# Shaping a minibinder against the glycine cleavage H protein

Our starting design was a 64-residue minibinder that laid two helices and a trailing loop against a largely beta-strand surface of its target, the glycine cleavage system H protein from Bacillota. All structures and effects here came from computation, and none from experiment.

The target: MSQVFACEFPDHLWFDVERDVWIECLPSGTLRIGMTDPAQTRAGKILHVRGRPGKAVKAGKNVATIESAKWVGPFPAPVDGTVVRVNEIVLRDPNMINRDPYGEGWVAELQPGGEWLSPHLIKGADVAAIYREKLQEEGITCMRCAPIEETMSDSDDAL

The starting binder: QTFASPAEFNREVIRLTRRTRRTVRTAGLSDAEAEAEFDRWWDTLDRLFDEFPELVPPGDEDVV

Modelled complex:
């Protein structure tokens, strides 16, 4: 397990550093993907996830839309494929992305059409030096946001 | 409405998302109508993120 500024990078995963997405290749050949520890830290408390099961995507295209307390944005595909599953745990409890980003907080599974490994992906065992430079530049120290009852207000469109 | 920057775009997206959620919850819609209305908003965002990647770059510069 590599660590950089309290951010974890499991050795066995593949990382798209620019898009901040991790990949686990399952025994079936299906690719499980999720937000990295820096990505979930940067986004803050995740409030909602809307996935696109059945969508064929090229690398960089949207797999799911993420809403946090301070951001709404895309969760992009790290490689070409078809979205075959969105994590039901995350749909019901989006904060799982913050609490366990590499475990139960996975976002989606892609079916690649063939060879998916490419030069932009870096194995977790080798990714620490690249992330150290990026995280230092951004001023990021990882944390895991817990649910907080008091931080729900927004004066413009309060629920 | 036209947006000058990714940060301005993201603030407006947050505002509209919250407004849509409030509308769905308070409009007296059936469960099916409410689900469909919210789903149209998410479909709109999915298209915008695919079509205008320069407005929402991967990474952290916008609002994080």
């Amino acid at each position: 397990m590599s660590q950089v500024f309290a951010c974890e990078f499991p050795d066995h995963l593949w990382f798209d550093v620019e898009r901040d997405v991790w990949i686990e290749c399952l025994p079936s050949g299906t690719l499980r993907i999720g937000m990295t520890d820096p990505a979930q830290t940067r986004a803050g408390k995740i409030l909602h996830v809307r996935g696109r099961p059945g969508k064929a995507v090229k690398a960089g295209k949207n797999v799911a839309t993420i809403e946090s307390a301070k951001w709404v944005g895309p969760f992009p595909a790290p490689v070409d494929g078809t979205v075959v599953r969105v994590n039901e745990i995350v749909l019901r409890d989006p904060n799982m992305i913050n609490r366990d980003p590499y475990g139960e907080g996975w976002v989606a599974e892609l079916q690649p059409g063939g060879e998916w490994l490419s030069p932009h992906l870096i194995k977790g065992a080798d990714v620490a030096a690249i992330y150290r430079e990026k995280l230092q530049e951004e001023g990021i120290t990882c944390m895991r946001c817990a649910p907080i009852e008091e931080t729900m207000s927004d004066s413009d469109d309060a629920l | 409405q036209t947006f000058a920057s990714p940060a301005e775009f993201n603030r407006e997206v947050i505002r509209l998302t919250r407004r849509t959620r409030r509308t769905v919850r308070t409009a007296g819609l059936s469960d099916a109508e409410a689900e469909a209305e919210f789903d149209r908003w998410w479909d709109t965002l999915d298209r915008l993120f695919d079509e205008f990647p320069e407005l929402v770059p991967p990474g952290d510069e916008d609002v994080v």

Residues belong to the binder unless I label them as the target's. On helix 1, Asn10, Val13 and Ile14 covered the patch around target Trp71 and Val72, while Arg21 paired with target Glu67. Helix 2 offered aspartates to target Arg50, Arg52 and Lys55, and rested Trp42 and Phe49 on the strands. The loop reached target Pro74 and Arg42.

Each trial modified the best design so far, which I call the baseline.

## Trial 1

Following the substitutions tryptophan 42 to phenylalanine and glutamate 61 to proline, the complex showed improved predicted binding. The smaller ring on helix 2 gave up a hydrogen bond to target His48, but kept its packing and added target Glu67. In the loop, Pro61 met target Trp71, where glutamate had lacked a steady partner. Either could have helped, and both entered the baseline.

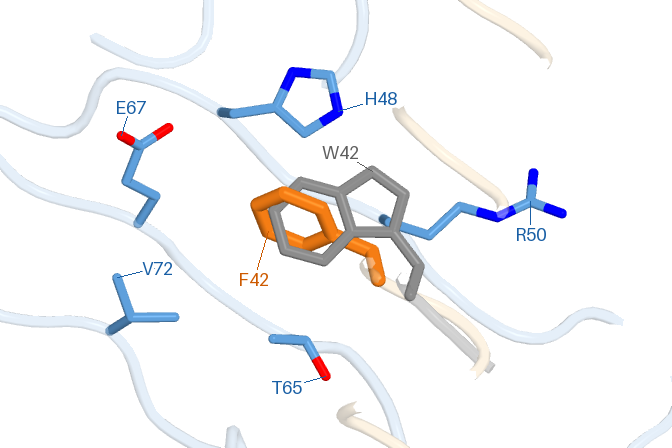
Tryptophan 42 (old side chain, gray) to phenylalanine (new, orange), with target His48, Arg50, Thr65, Glu67 and Val72 in blue. Dashes in these pictures mark polar contacts in a single prediction; the discussion ignores those that don't recur across predictions.

## Trial 2

My read on phenylalanine 49 to tryptophan was a large predicted loss in affinity. The bigger ring retained target Thr65, Gly73 and Pro74 and added Val72, but farther along helix 2, Phe38 and Asp39 let go of target His48. Perhaps the bulk changed how the helix sat.

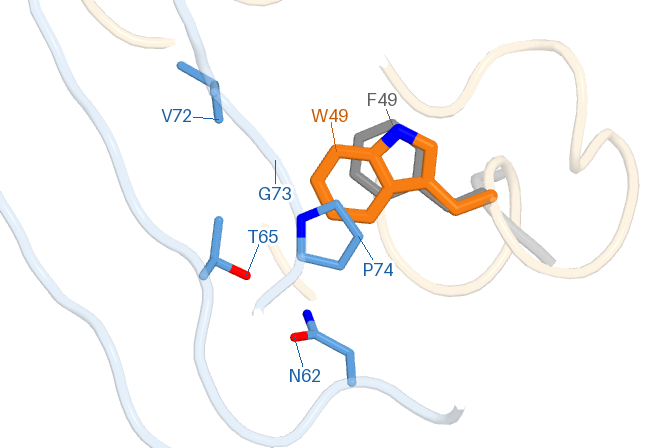
Phenylalanine 49 to tryptophan near target Thr65, Val72, Gly73 and Pro74, with the old binder laid onto the new pose.

## Trial 3

Once phenylalanine 38 to leucine was in the sequence, computed affinity was lower. Phenylalanine had leaned on target His48; leucine found no lasting contact, and Asp39 lost its hydrogen bond to that histidine. In this pose, the ring's reach seemed useful.

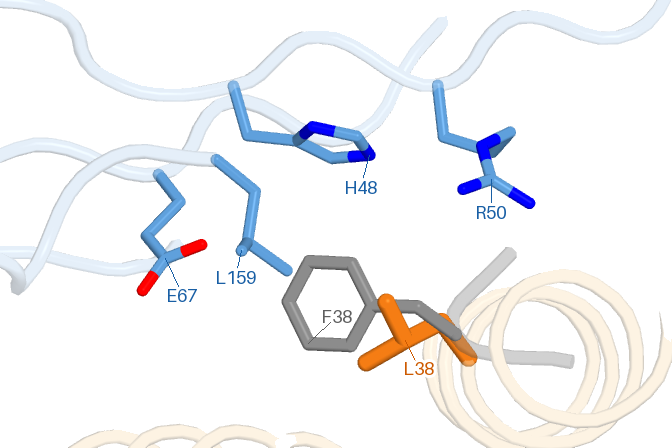
Phenylalanine 38 to leucine, with target His48, Arg50 and Glu67.

## Trial 4

Valine 13 to isoleucine, together with phenylalanine 38 to leucine, was a predicted loss for binding. Ile13 touched target Val72 just as valine had, while Leu38 again missed target His48, and the binder shifted. The extra carbon on helix 1 did not rescue the leucine.

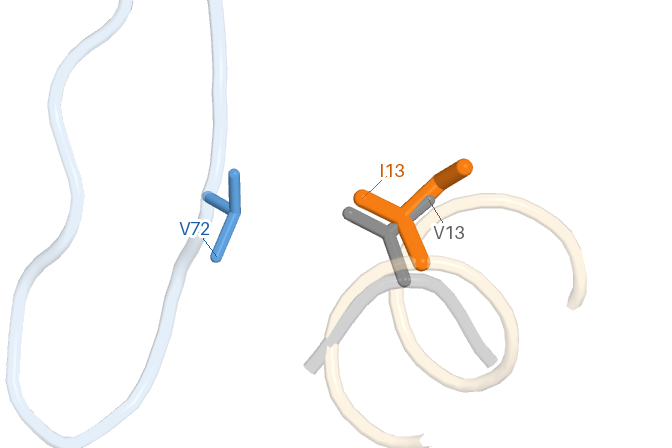
Valine 13 to isoleucine, beside target Val72.

## Trial 5

Isoleucine 14 to valine was favorable for modeled binding, and joined the baseline. On helix 1, isoleucine had contacted target Lys70 and Trp71, whereas valine contacted target Trp71 and Val72. The shorter branch may have fitted this hydrophobic patch more neatly, although Pro61 lost touch with target Trp71.

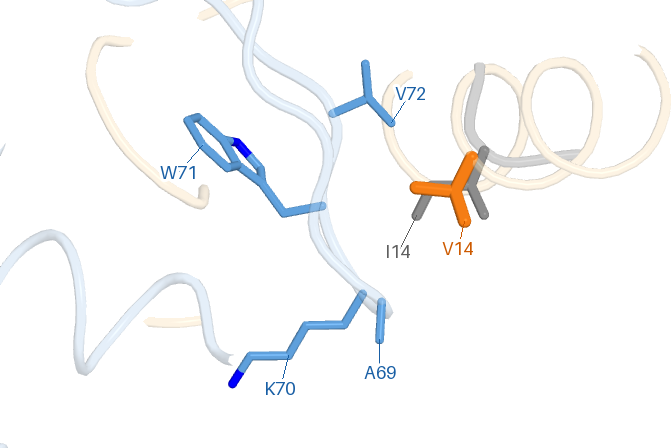
Isoleucine 14 to valine, with target Ala69, Lys70, Trp71 and Val72.

## Trial 6

The modeled complex suggested that phenylalanine 49 to tryptophan, versus the new baseline, greatly loosened binding. Both rings had the same partners, but Leu45 parted from target Thr65, and Asp50 from target Lys61. I inferred that tryptophan fitted only at its neighbors' expense.

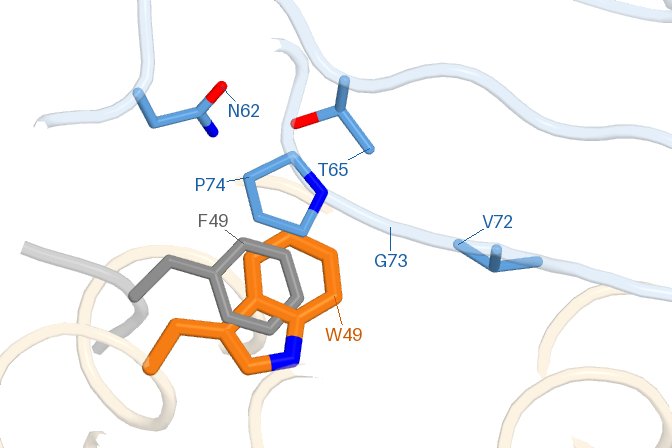
Phenylalanine 49 to tryptophan, among target Asn62, Thr65, Val72, Gly73 and Pro74.

## Trial 7

Following valine 13 to alanine and valine 14 to proline, predicted binding was impaired. Alanine only grazed target Val72. Proline kept valine's partners, but Asn10 lost its hold on target Trp71 and Val72. Proline cannot donate a backbone hydrogen bond and may have distorted helix 1, though the shortened Ala13 could also have been responsible.

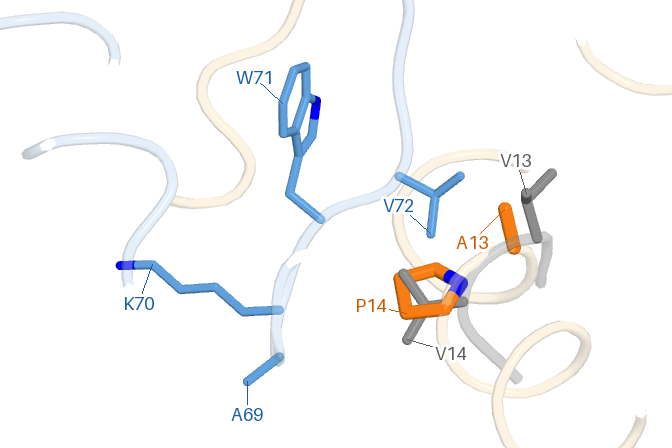
Valine 14 to proline and valine 13 to alanine, with target Lys70, Trp71 and Val72.

## Trial 8

My read on tryptophan 41 to arginine was probably no real difference in predicted affinity. Tryptophan had made no steady contact from helix 2, and arginine merely brushed target Arg50. The binder shifted, trading contacts at target His48 for others at target Arg50 and Arg52, which may have balanced out. The baseline kept Trp41.

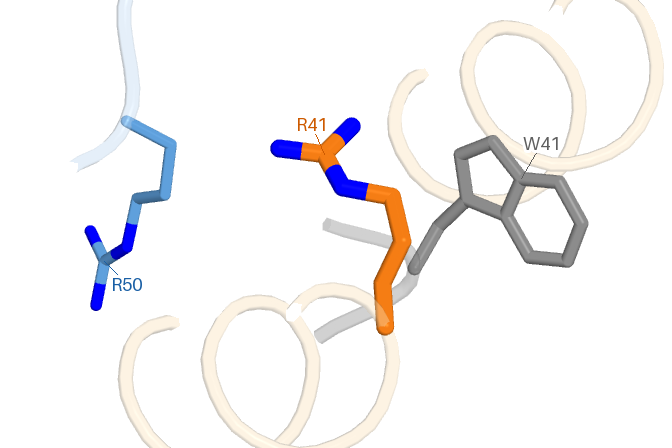
Tryptophan 41 to arginine, near target Arg50.

## Trial 9

Once aspartate 46 to alanine and phenylalanine 49 to tryptophan were in place, expected affinity was lower. Alanine gave up salt bridges to target Arg52 and Lys55 and a hydrogen bond to target Asn62, while tryptophan kept phenylalanine's partners. Yet the loss was milder than with tryptophan alone. That hinted that Asp46 was dispensable, perhaps because Asp50 took over the pairing with target Arg52.

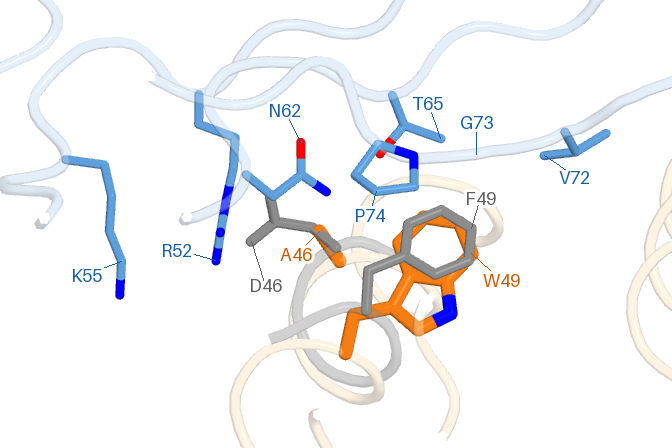
Phenylalanine 49 to tryptophan and aspartate 46 to alanine, with target Arg52, Lys55, Asn62 and Pro74.

## Trial 10

Leucine 45 to glutamate was a predicted gain for binding, and was carried forward. Leucine had simply rested on target Thr65; glutamate kept that packing and also hydrogen-bonded to the threonine. The binder repositioned, with Arg18 engaging target Glu67 and Ser68 while Phe38 and Asp39 left target His48. A partner for the threonine's hydroxyl plausibly favored this new seating of helix 2.

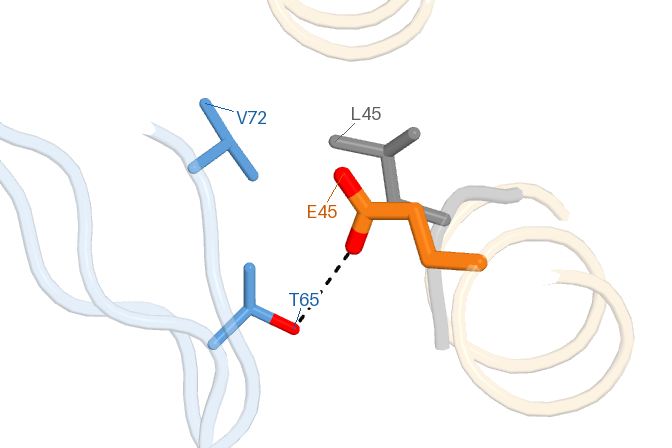
Leucine 45 to glutamate, with target Thr65 and Val72.

## Trial 11

Asparagine 10 to aspartate, with arginine 21 to leucine, was strongly unfavorable for predicted binding, and the binder could not be placed reliably. In the baseline, Asn10 had hydrogen-bonded to the backbone of target Lys70 and Val72, and Arg21 had engaged target His48 and Glu67. Aspartate lacks the amide's donor group and leucine lacks the charge, so either might have unmoored helix 1.

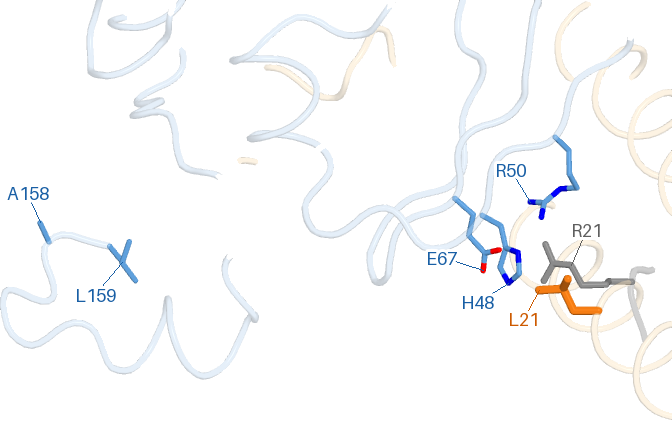
Arginine 21 to leucine, with target His48, Arg50 and Glu67.

## Trial 12

The modeled complex suggested that aspartate 46 to serine and valine 64 to leucine tightened binding. Serine gave up salt bridges to target Lys55 and Lys61 but still hydrogen-bonded to target Asn62. At the loop's end, valine had scarcely reached target Ile140, whereas the longer leucine settled against target Arg42. The credit could not be divided, and both joined the baseline.

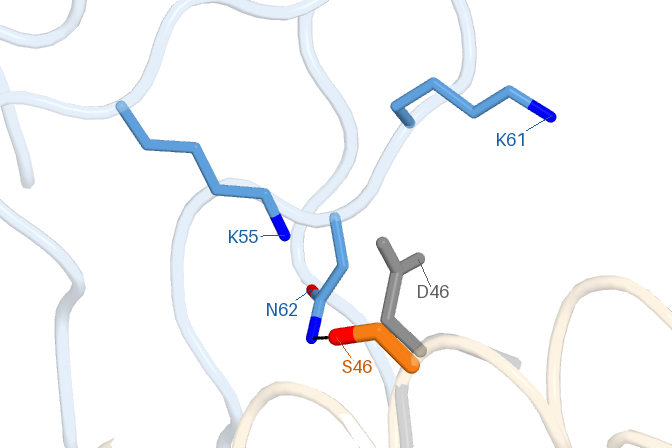
Aspartate 46 to serine, with target Lys55, Lys61 and Asn62.

## Trial 13

Following glutamate 35 to aspartate, computed binding was essentially unchanged. The shorter residue lost its salt bridge and backbone hydrogen bond to target Arg50, so this part of helix 2 apparently contributed little. Glu35 stayed.

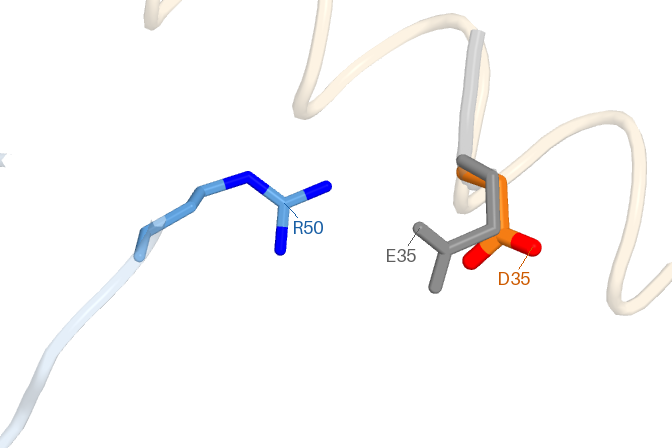
Glutamate 35 to aspartate, beside target Arg50.

## Trial 14

I read glutamate 45 to methionine as a large loss in predicted affinity. Methionine only skimmed target Thr65, without the hydrogen bond. The binder moved, Arg18 released target Glu67 and Ser68, and the older contacts with target His48 returned. It looked like trial 10 in reverse.

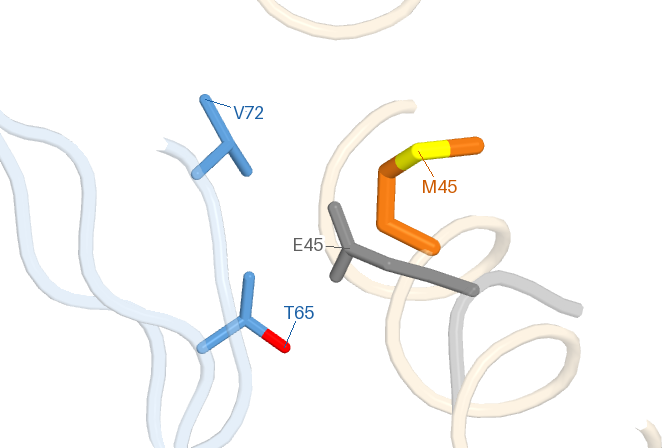
Glutamate 45 to methionine, with target Thr65 and Val72.

## Trial 15

Once aspartate 43 to tryptophan and proline 57 to tyrosine were introduced, predicted affinity was far lower, and no trustworthy arrangement emerged. Asp43 on helix 2 had paired with target Arg52 and Lys55, and Pro57 had held the loop against target Trp71. Lost charge, lost rigidity and added bulk were all possible causes.

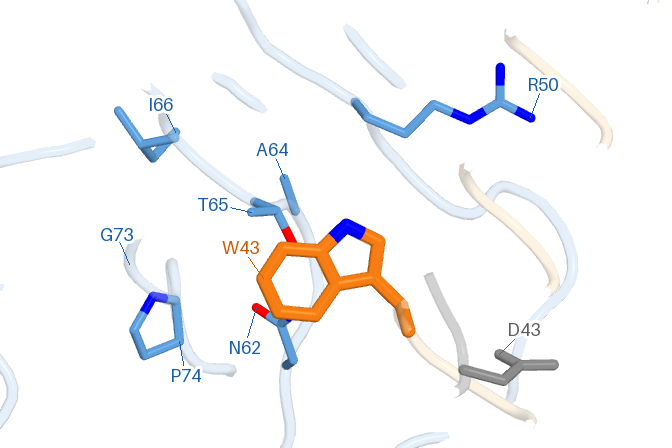
Aspartate 43 to tryptophan, with the variant laid onto the earlier pose and target Arg50, Asn62, Thr65 and Pro74 drawn.

## Trial 16

Glutamate 45 to lysine was a major loss for modeled binding. Lysine found no stable partner in place of target Thr65, the binder slid, and Asn10 lost its hydrogen bonds to the target backbone. A long, charged side chain was evidently not enough, which pointed toward the carboxylate itself.

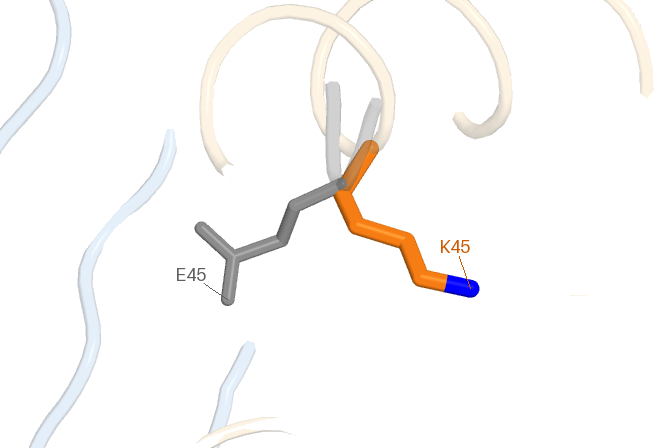
Glutamate 45 to lysine, with the old binder laid onto the new pose and no target residue near enough to draw.

## Trial 17

Glutamate 45 to tryptophan, with aspartate 60 to threonine, was highly unfavorable for predicted binding. In a shifted pose, tryptophan hardly met target Thr65. Asp60 had tied the loop to target Arg42, Ser68, Ala69 and Lys70 through hydrogen bonds, while threonine kept only the packing against target Trp71. Since other replacements of Glu45 had been very costly alone, the threonine's share remained unclear.

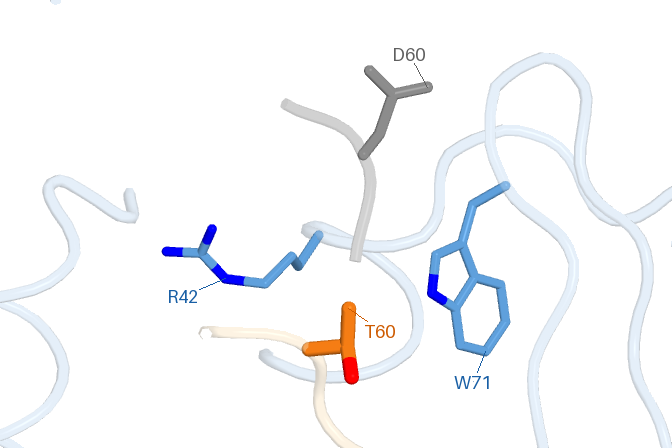
Aspartate 60 to threonine near target Arg42 and Trp71, with the old binder laid onto the new pose.

## Trial 18

The model suggested that arginine 21 to glutamine and proline 58 to isoleucine loosened binding. Glutamine reduced the salt bridge with target Glu67 to a hydrogen bond and no longer lay against target His48. In the loop, isoleucine packed against target Arg42, which proline had only brushed. Contacts around target Arg50 also rearranged. I suspected the missing charge, but it was not tested alone.

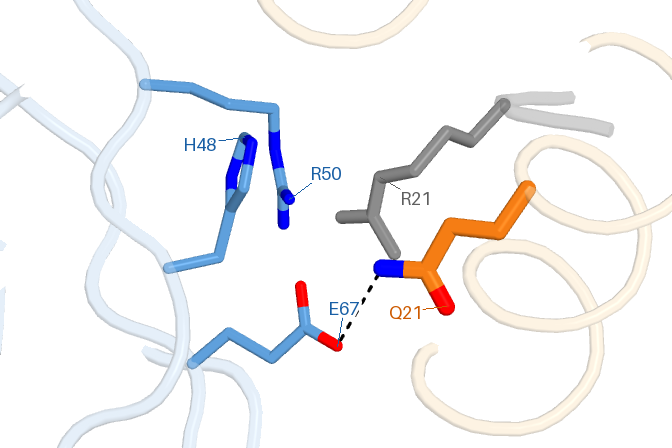
Arginine 21 to glutamine, with target His48, Arg50 and Glu67.

## Trial 19

My read on phenylalanine 49 to valine was a steep drop in computed affinity. The ring had spanned target Thr65, Val72, Gly73 and Pro74, and valine reached only the proline. Valine seemed too small for a site where tryptophan had seemed too large.

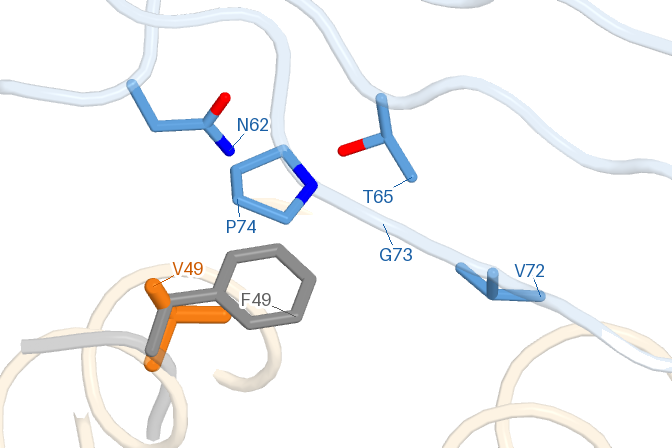
Phenylalanine 49 to valine, with target Thr65, Val72, Gly73 and Pro74.

## What this target wanted

The best design was the one from trial 12, carrying Val14, Phe42, Glu45, Ser46, Pro61 and Leu64. Its interface was modeled with confidence, and it was predicted to bind far better than the start.

Its sequence: QTFASPAEFNREVVRLTRRTRRTVRTAGLSDAEAEAEFDRWFDTESRLFDEFPELVPPGDPDVL

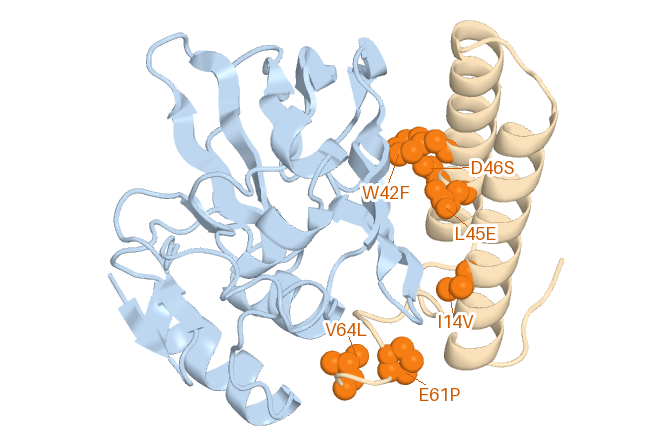
The final complex, with the target pale blue, the binder pale orange and side chains that differ from the start as orange spheres.

So what did the predictions favor? The clearest answers lay on helix 2: a glutamate at 45 to hydrogen-bond with target Thr65, and a phenylalanine at 49 to cover the patch around target Gly73. Phe42 spread across the strands, Ser46 met target Asn62, and Asp39, Asp43 and Asp50 faced the target's arginines and lysines. Not every salt bridge mattered, since those at 35 and 46 appeared expendable.

On helix 1, the predictions favored compact valines at 13 and 14 against target Val72, an amide at 10 for the target backbone, and arginines at 18 and 21 for target Glu67. In the loop, Pro57 and Asp60 held the region around target Trp71, and Leu64 lay on target Arg42. Of these helix 1 and loop preferences, only Val14 was isolated; the rest came from contacts or paired substitutions.

The predictions disfavored hydrophobic or positive side chains at 45, tryptophan or valine at 49 and, in the earlier pose, leucine at 38. They also went against the combinations that put proline into helix 1 or removed Asn10, Arg21, Asp43, Pro57 or Asp60.